A binder that lies across β-strands has to match a surface where oily and charged side chains sit close together, covering the former without leaving the latter short of water or a partner. That was the problem posed by this site on the Activator of Hsp90 ATPase homologue 1/2-like C-terminal domain-containing protein. All structures and outcomes here were computed, with every verdict on binding drawn from a prediction of the interface and none from measurement.

The target sequence: MAKTIQQSVTFRTTPERLYDVYMDSKKHAAAIDATASMGRRAGGRFSAYGGMLRGRILALVPGRMIVQSWRGADWRKGELESILILTFSRARGDARLDLVHANIPDRRVAGVRRGWSTYYWRPWRIYLRRARRQPAAPPRARSSPR

The starting design, a three-helix minibinder of 90 residues: MAQKLSEEQIKKDKEIAKKLIKRLKKLDGDDPNEPLSALVVAIKKMAKNPNLKPYFKIWAEAFIEFADTQPDDPEIQEMKKELEELKKKV

Folding the sequences together gives this model.
């Protein structure tokens, strides 16, 4: 038996920036505070959390939508890969992310549901809050007289 | 053993897919069909991947059913025809 998860979350940023947090390997890794690798194209490989999460990009609409396969490295041999669909839209000056995560094995569904918050949404809120506290001023702002 | 989808799960997943497709049609952007075109690309890739192939039929049928509500959109009708043709081969 398999289950589908649906989530909607909002972040204080733009849809394009939120999309980039997921799709850019360096931003993805910084936002979750773990390793990540993203092939930013259809057919590109996805890996996160030291290879515990794996998959491939099936289709992209830059700034708007990601469709990928997704599985845990510790899922049983012969279990099908899940399908993850992320859409990014504007919500009153914020970014709204809608998640449809289909074909999750029954025994994994509770852990995967909690895992989105634990391993992505909460770390993302910290990462995005730090970015808002750093003004556009370049790192060399200290080049003024000392 | 490979997991088999129940008829109840197939029906549920198809309804979720149809709701997603309707939402994709309404996303902001210069080309309102671009998200649908990208989804069709992904659906075609499901047919070619043994681990995703069981879901190809669900998503293809959901798109075709949506496309039947859009008779006046030639891009959507072309995507429907592509998926119908692929279904014959899979």
């Amino acid at each position: 038996m398999a289950k589908t998860i649906q989530q909607s979350v909002t972040f204080r940023t733009t849809p394009e920036r939120l999309y980039d947090v997921y799709m850019d390997s360096k931003k993805h890794a910084a936002a979750i505070d773990a390793t990540a690798s993203m092939g930013r194209r259809a057919g590109g490989r996805f890996s996160a959390y030291g290879g515990m999460l794996r998959g491939r990009i099936l289709a992209l609409v830059p700034g708007r939508m990601i469709v990928q396969s997704w599985r845990g490295a510790d899922w049983r041999k012969g279990e099908l890969e899940s399908i993850l669909i992320l859409t990014f839209s504007r919500a009153r000056g914020d970014a709204r992310l809608d998640l449809v995560h289909a074909n999750i094995p029954d025994r994994r569904v509770a852990g995967v549901r909690r895992g989105w918050s634990t391993y992505y949404w909460r770390p993302w809120r910290i990462y995005l809050r730090r970015a808002r506290r750093q003004p556009a001023a370049p790192p060399r702002a200290r080049s003024s007289p000392r | 053993m490979a997991q088999k989808l129940s008829e109840e799960q197939i029906k549920k997943d198809k309804e979720i897919a149809k709701k997603l497709i309707k939402r994709l049609k309404k996303l902001d952007g210069d080309d309102p069909n671009e998200p649908l075109s990208a989804l069709v690309v992904a659906i075609k890739k499901m047919a070619k991947n043994p681990n995703l192939k069981p879901y190809f039929k669900i998503w293809a049928e959901a798109f075709i059913e949506f496309a039947d509500t859009q008779p006046d959109d030639p891009e959507i009708q072309e995507m429907k025809k592509e998926l119908e043709e692929l279904k014959k081969k899979v």

Each step made one mutation in the running best and was compared with it. Residues belong to the binder unless identified as the target's.

## Step 1: p.Ala42Asp

Ala42, in helix 2, rested against target Leu58 and Val67. With aspartate there, predicted binding was greatly reduced. The model found no reliable placement for the binder, probably because a carboxylate is costly to bury between hydrocarbon side chains.

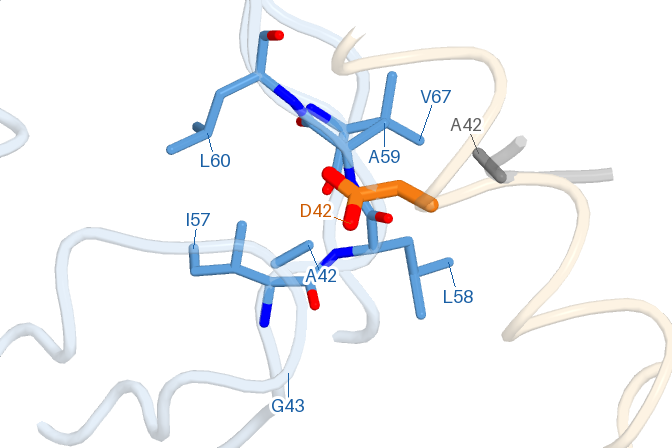
The p.Ala42Asp variant laid onto the earlier pose, with the old side chain gray, the new one orange and target residues, including Leu58 and Val67, blue. Throughout, dashed lines are the polar contacts of just the one model drawn; the text goes by what most predictions agree on, which may be fewer bonds.

## Step 2: p.Glu34Met

Glu34, also in helix 2, lay against target Val61. The methionine variant ranked lower. Met34 still touched Val61 and Ser6 reached target Met1, but Gln9 lost its hydrogen bond to the backbone of target Ala2. These small changes did not clearly explain the decline.

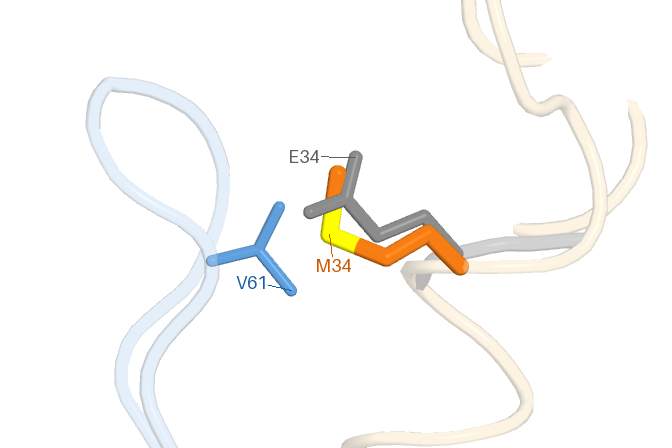
The p.Glu34Met mutation beside target Val61.

## Step 3: p.Ile16Lys

Ile16 of helix 1 covered target Thr4 and Gln6. Lysine weakened the modelled interaction, and the pose became uncertain. Although both neighbours were polar, their carbon atoms may have been better served by a compact, branched side chain than by a flexible, charged one.

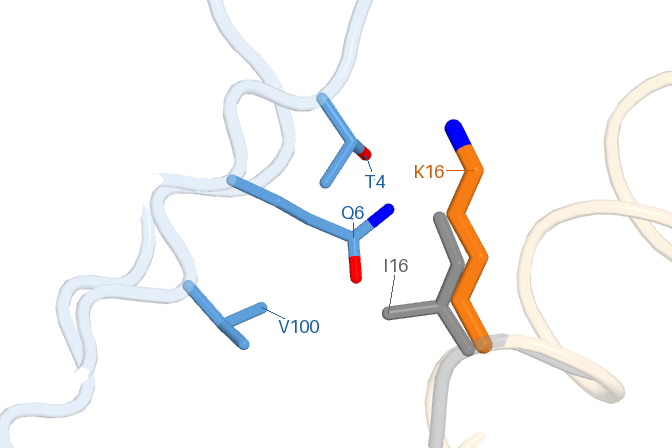
The p.Ile16Lys variant laid onto the earlier pose, with target Thr4, Gln6 and Val100.

## Step 4: p.Leu39Ala

Leu39 in helix 2 only grazed target Met65. Shortening it to alanine made the design less likely to bind, by the model, and left no dependable pose. So faint a contact hardly explained this; the leucine may have supported the binder's own fold.

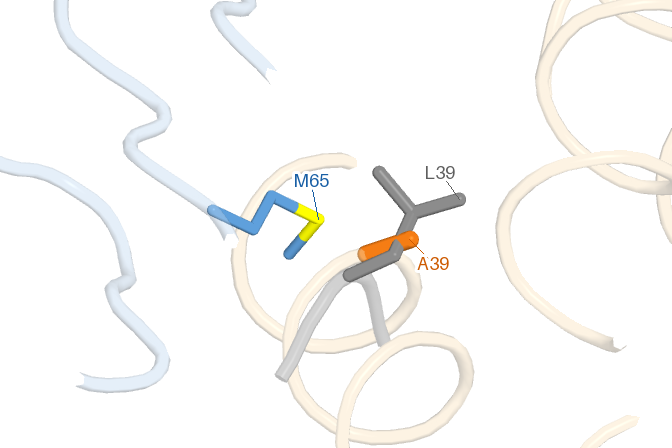
The p.Leu39Ala mutation near target Met65.

## Step 5: p.Tyr55Gln

Tyr55 of helix 3 touched target Leu80, Ile83 and Asn103, and hydrogen-bonded to the last. With glutamine, predicted binding was greatly improved, and this variant became the running best.

Gln55 kept only the packing against target Asn103. Elsewhere, Trp59 reached target Val100, Gln9 traded its hydrogen bond to target Ala2 for contact with target Lys3, and Pro54 left target Leu80. Removing the bulky ring may have let the helices settle more comfortably: a residue rich in contacts can still hinder its neighbours.

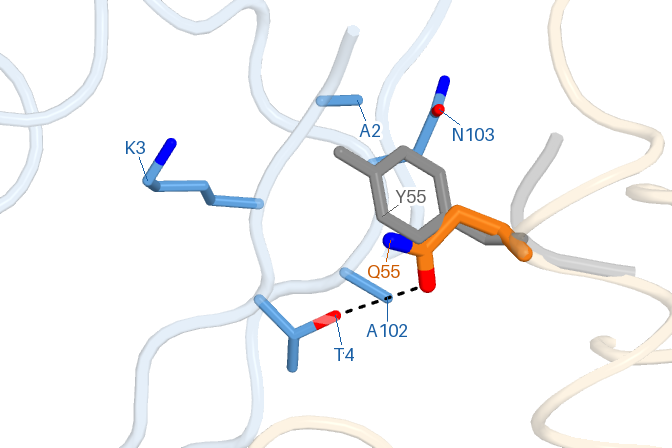
The p.Tyr55Gln mutation, with the old binder laid onto the new pose, near target Lys3, Ala102 and Asn103.

## Step 6: p.Asp13Trp

Asp13 in helix 1 made only light contact with target Thr4. The tryptophan variant ranked far lower. The binder took a different pose, in which Trp13 had no lasting partner, suggesting that the earlier arrangement could not accommodate a large indole in place of a small polar group.

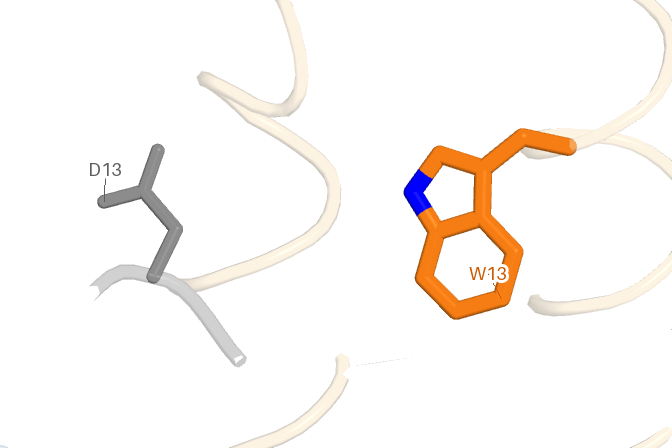
The p.Asp13Trp mutation, with the old binder laid onto the new pose and no target residue close enough to draw.

## Step 7: p.Arg23Met

Arg23 of helix 1 hydrogen-bonded to target Thr87 and Ser89 and formed a salt bridge with target Asp98, while lying near the like charge of target Arg96. Methionine made the modelled interaction much weaker. No trustworthy pose remained, and losing the guanidinium's polar network presumably outweighed any relief from repulsion.

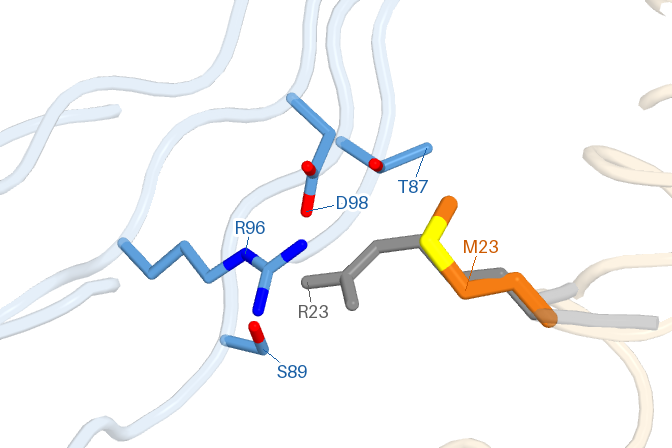
The p.Arg23Met mutation among target Thr87, Ser89, Arg96 and Asp98.

## Step 8: p.Asp28Met

Asp28, in helix 1, hydrogen-bonded through its backbone to target Arg64. Predicted binding was sharply reduced by methionine. The binder lay differently, and Met28 found no consistent contact. Because methionine offers the same backbone, the acidic side chain may have mattered through attraction to the arginine or through local conformation.

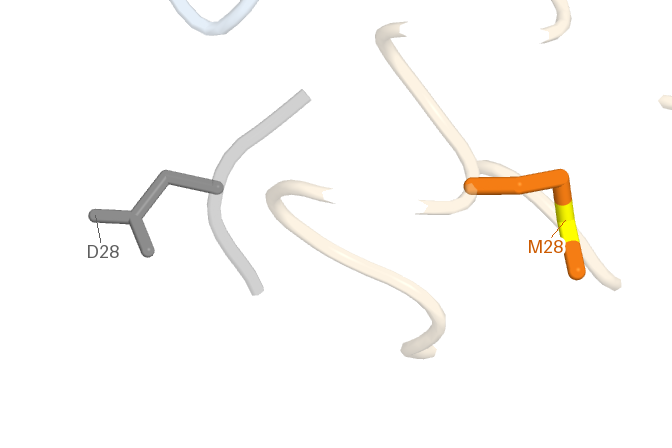
The p.Asp28Met mutation, with the old binder laid onto the new pose and no target residue within drawing range.

## Step 9: p.Leu52Ser

Leu52, in the loop between helices 2 and 3, leaned on target Asn103 at this stage. With serine, the design was far less likely to bind, by the model. Ser52 held no steady contact, and Leu27 parted from target Thr87. A small hydroxyl-bearing side chain probably could not fill leucine's space.

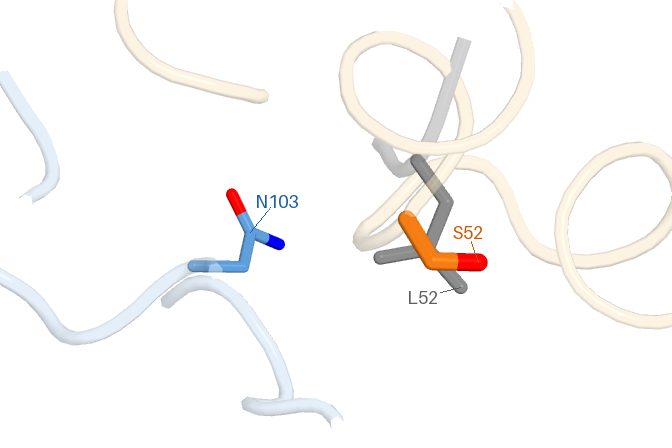
The p.Leu52Ser mutation near target Asn103, with the old binder laid onto the new pose.

## Step 10: p.Leu27Ile

Leu27 of helix 1 sat against target Thr87. Exchanging it for its isomer ranked the design far lower. The pose shifted, and Ile27 merely brushed target Arg64. Size and hydrophobicity had hardly changed, so branching next to the backbone was the likely problem, whether for the fit or for the helix.

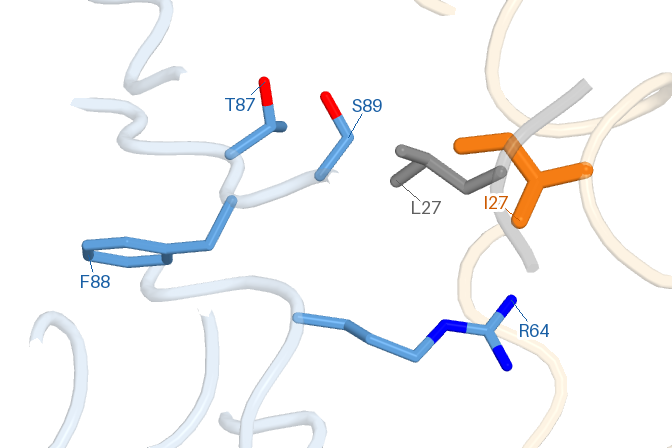
The p.Leu27Ile mutation with target Arg64, Thr87, Phe88 and Ser89.

## Step 11: p.Leu52Asp

Leu52, still against target Asn103, was replaced by aspartate. The modelled interaction became much weaker, and the binder could not be placed with confidence. Besides giving up leucine's shape, the mutation may have brought an unwelcome negative charge near target Glu81.

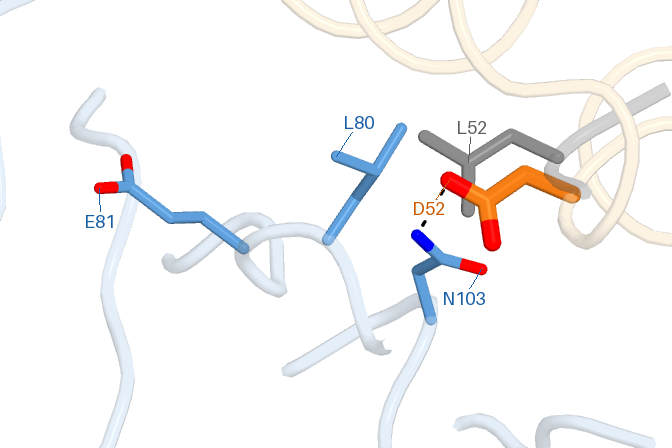
The p.Leu52Asp mutation beside target Leu80, Glu81 and Asn103.

## Step 12: p.Ala2Glu

The binder's Ala2, in its N-terminal loop, had no persistent contact with the target. Glutamate improved predicted binding and was carried forward in the running best. Glu2 likewise found no steady partner, although Asn49 gained a hydrogen bond to target Glu81. Any benefit appeared indirect, and the contacts did not reveal how it arose.

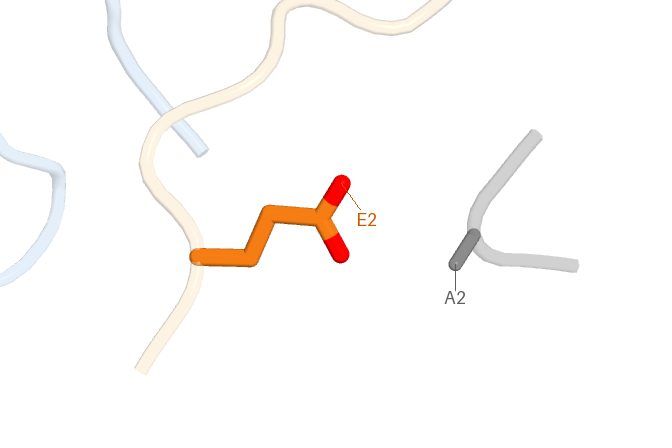
The p.Ala2Glu mutation, with the old binder laid onto the new pose and no target residue near enough to show.

## Step 13: p.Leu52Met

In the new running best, Leu52 nestled against target Glu81 and Ile83. The methionine variant ranked far lower. Met52 touched target Asn103 instead, the pose shifted, and Gln3 lost contacts with target Glu79 and Pro105 and a hydrogen bond to the backbone of target Leu80. Taken with serine and aspartate, this suggested a need for leucine's particular shape, beyond hydrophobicity alone.

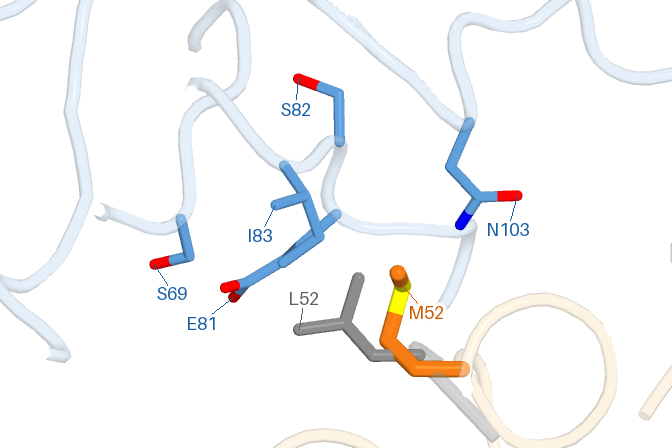
The p.Leu52Met mutation with target Ser69, Glu81, Ile83 and Asn103.

## Step 14: p.Arg23Phe

Arg23 now showed only its proximity to the positive charge of target Arg96. Phenylalanine greatly reduced predicted binding and left the pose unresolved. The immediate contacts did not account for this, but phenylalanine, like methionine, could not offer the polar bonds that arginine had made earlier.

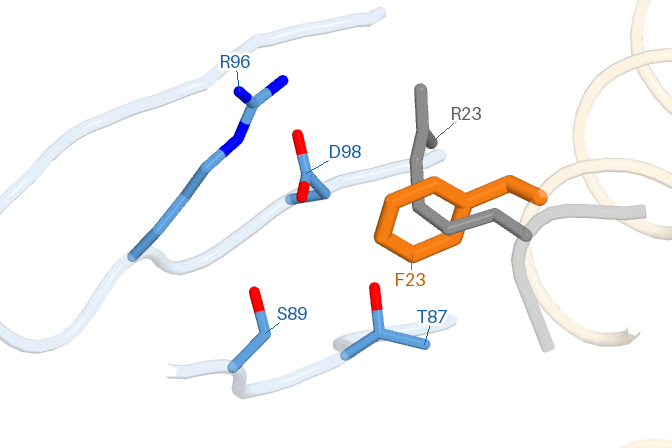
The p.Arg23Phe mutation among target Thr87, Ser89, Arg96 and Asp98.

## Step 15: p.Glu34Trp

By now Glu34 both touched target Val61 and formed a salt bridge with target Arg64. The model judged the tryptophan variant much less likely to bind. Trp34 made no stable contact, the binder shifted, and Gln3 came away from target Glu79 and Leu80. Both hydrophobic replacements of Glu34 had lost ground, consistent with a role for its charge.

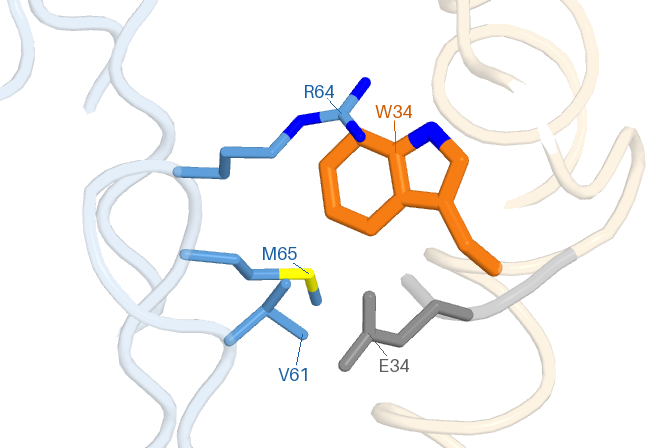
The p.Glu34Trp mutation near target Val61, Arg64 and Met65.

## Step 16: p.Pro35Leu

Pro35 in helix 2 abutted target Arg64. With leucine the modelled interaction got stronger, giving a new running best.

Leu35 spanned target Val61, Arg64 and Met65. Gln3 gained a hydrogen bond to target Asn103, and Leu27 reached target Ser89. In exchange, Gln3 left target Glu79, Ile16 left target Val100, and Asp28 lost its backbone bond to target Arg64. Wider coverage of the nonpolar patch probably paid for these losses, and leucine may also have suited the helix better.

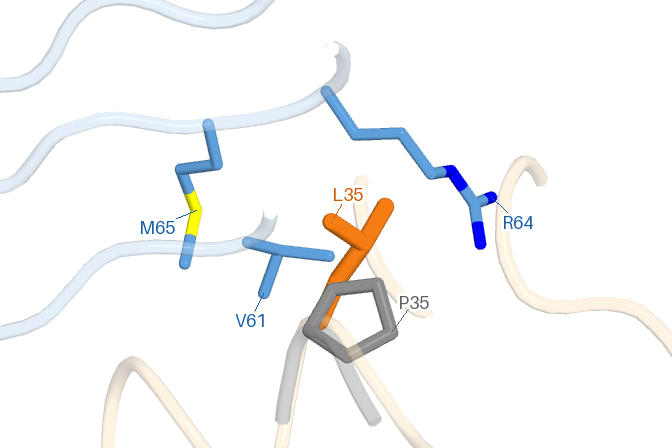
The p.Pro35Leu mutation near target Val61, Arg64 and Met65.

## Step 17: p.Gln3Ala

Gln3, in the N-terminal loop, touched target Ala2 and Leu80 and hydrogen-bonded to the target's Leu80 backbone and Asn103. Alanine left predicted binding essentially unchanged, and the running best was retained. Ala3 only skimmed target Leu80, so the glutamine's bonds apparently added little, perhaps because water competes well at a flexible terminus.

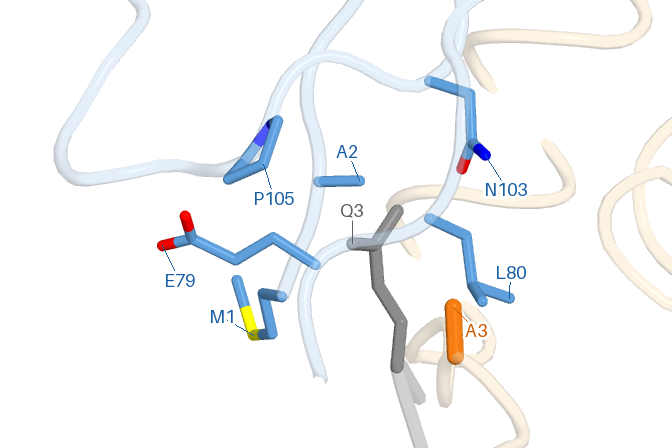
The p.Gln3Ala mutation with target Ala2, Glu79, Leu80 and Asn103.

## Step 18: p.Gln3Lys

The same Gln3, with its contacts to target Ala2, Leu80 and Asn103, was changed to lysine. The variant ranked about level and was not adopted. Lys3 formed no lasting contact, even with target Glu79 nearby, which again pointed to a tolerant position.

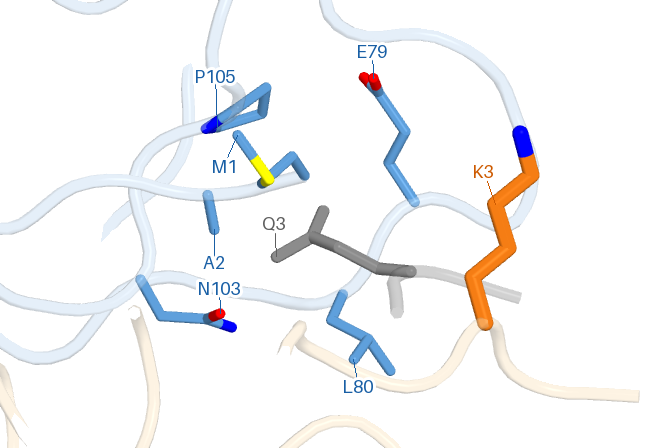
The p.Gln3Lys mutation with target Ala2, Glu79, Leu80 and Asn103.

## Step 19: p.Asp28Glu

Asp28 by this point lay only just within reach of target Arg64. With glutamate the modelled interaction was about as strong, and the running best stood. Glu28 kept the same marginal contact; Leu24 reached target Thr87, while hydrogen bonds from Gln3 to target Asn103 and from the Leu27 backbone to target Arg64 disappeared. The contrast with methionine suggested that charge mattered more than length, though the two were tried in different backgrounds.

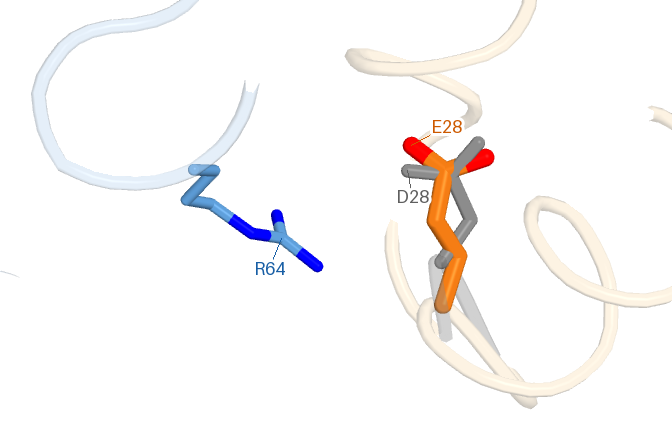
The p.Asp28Glu mutation beside target Arg64.

## The final design and the site's preferences

The best design overall was p.Ala2Glu + p.Pro35Leu + p.Tyr55Gln, which ranked far higher than the start and had a confidently predicted interface.

Its sequence: MEQKLSEEQIKKDKEIAKKLIKRLKKLDGDDPNELLSALVVAIKKMAKNPNLKPQFKIWAEAFIEFADTQPDDPEIQEMKKELEELKKKV

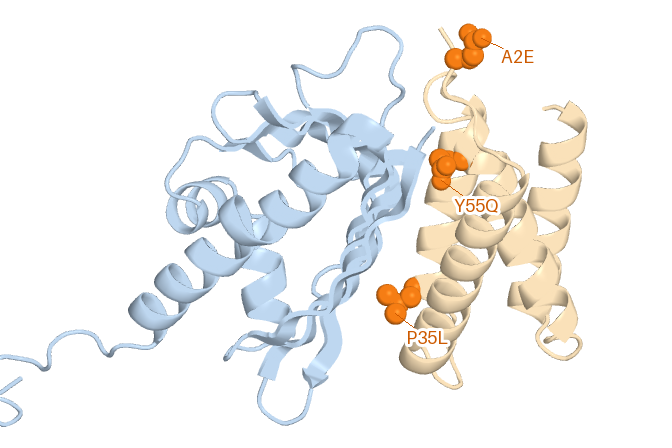
The whole final complex, with the target pale blue, the binder pale orange and the side chains of p.Ala2Glu + p.Pro35Leu + p.Tyr55Gln as orange spheres.

The predictions favored closely fitted nonpolar side chains across the target's strands. Ala42 met target Leu58 and Val67; Leu35 covered target Val61 and Met65; Leu52 lay among target Leu58, Ser69, Glu81 and Ile83; and Ile16 rested on target Thr4 and Gln6. Leu20 and Trp59 covered target Ile85 and Val100, although neither was tested by mutation.

Around this packing, the predictions favored complementary polar groups: arginine at 23 for target Asp98 and Ser89, glutamate at 34 and either acid at 28 near target Arg64, and aspartate at 13 for target Thr4. Glutamine was preferred to tyrosine at 55, glutamate at 2 helped without a steady contact, and position 3 accepted both alanine and lysine.

The changes to avoid, by the model, were aspartate at 42 or lysine at 16, hydrophobic replacements for the charged residues at 13, 23, 28 and 34, and truncation of Leu39 or Leu52. At 27 and 52, even a nonpolar side chain of similar size was a poor substitute for the shape of leucine.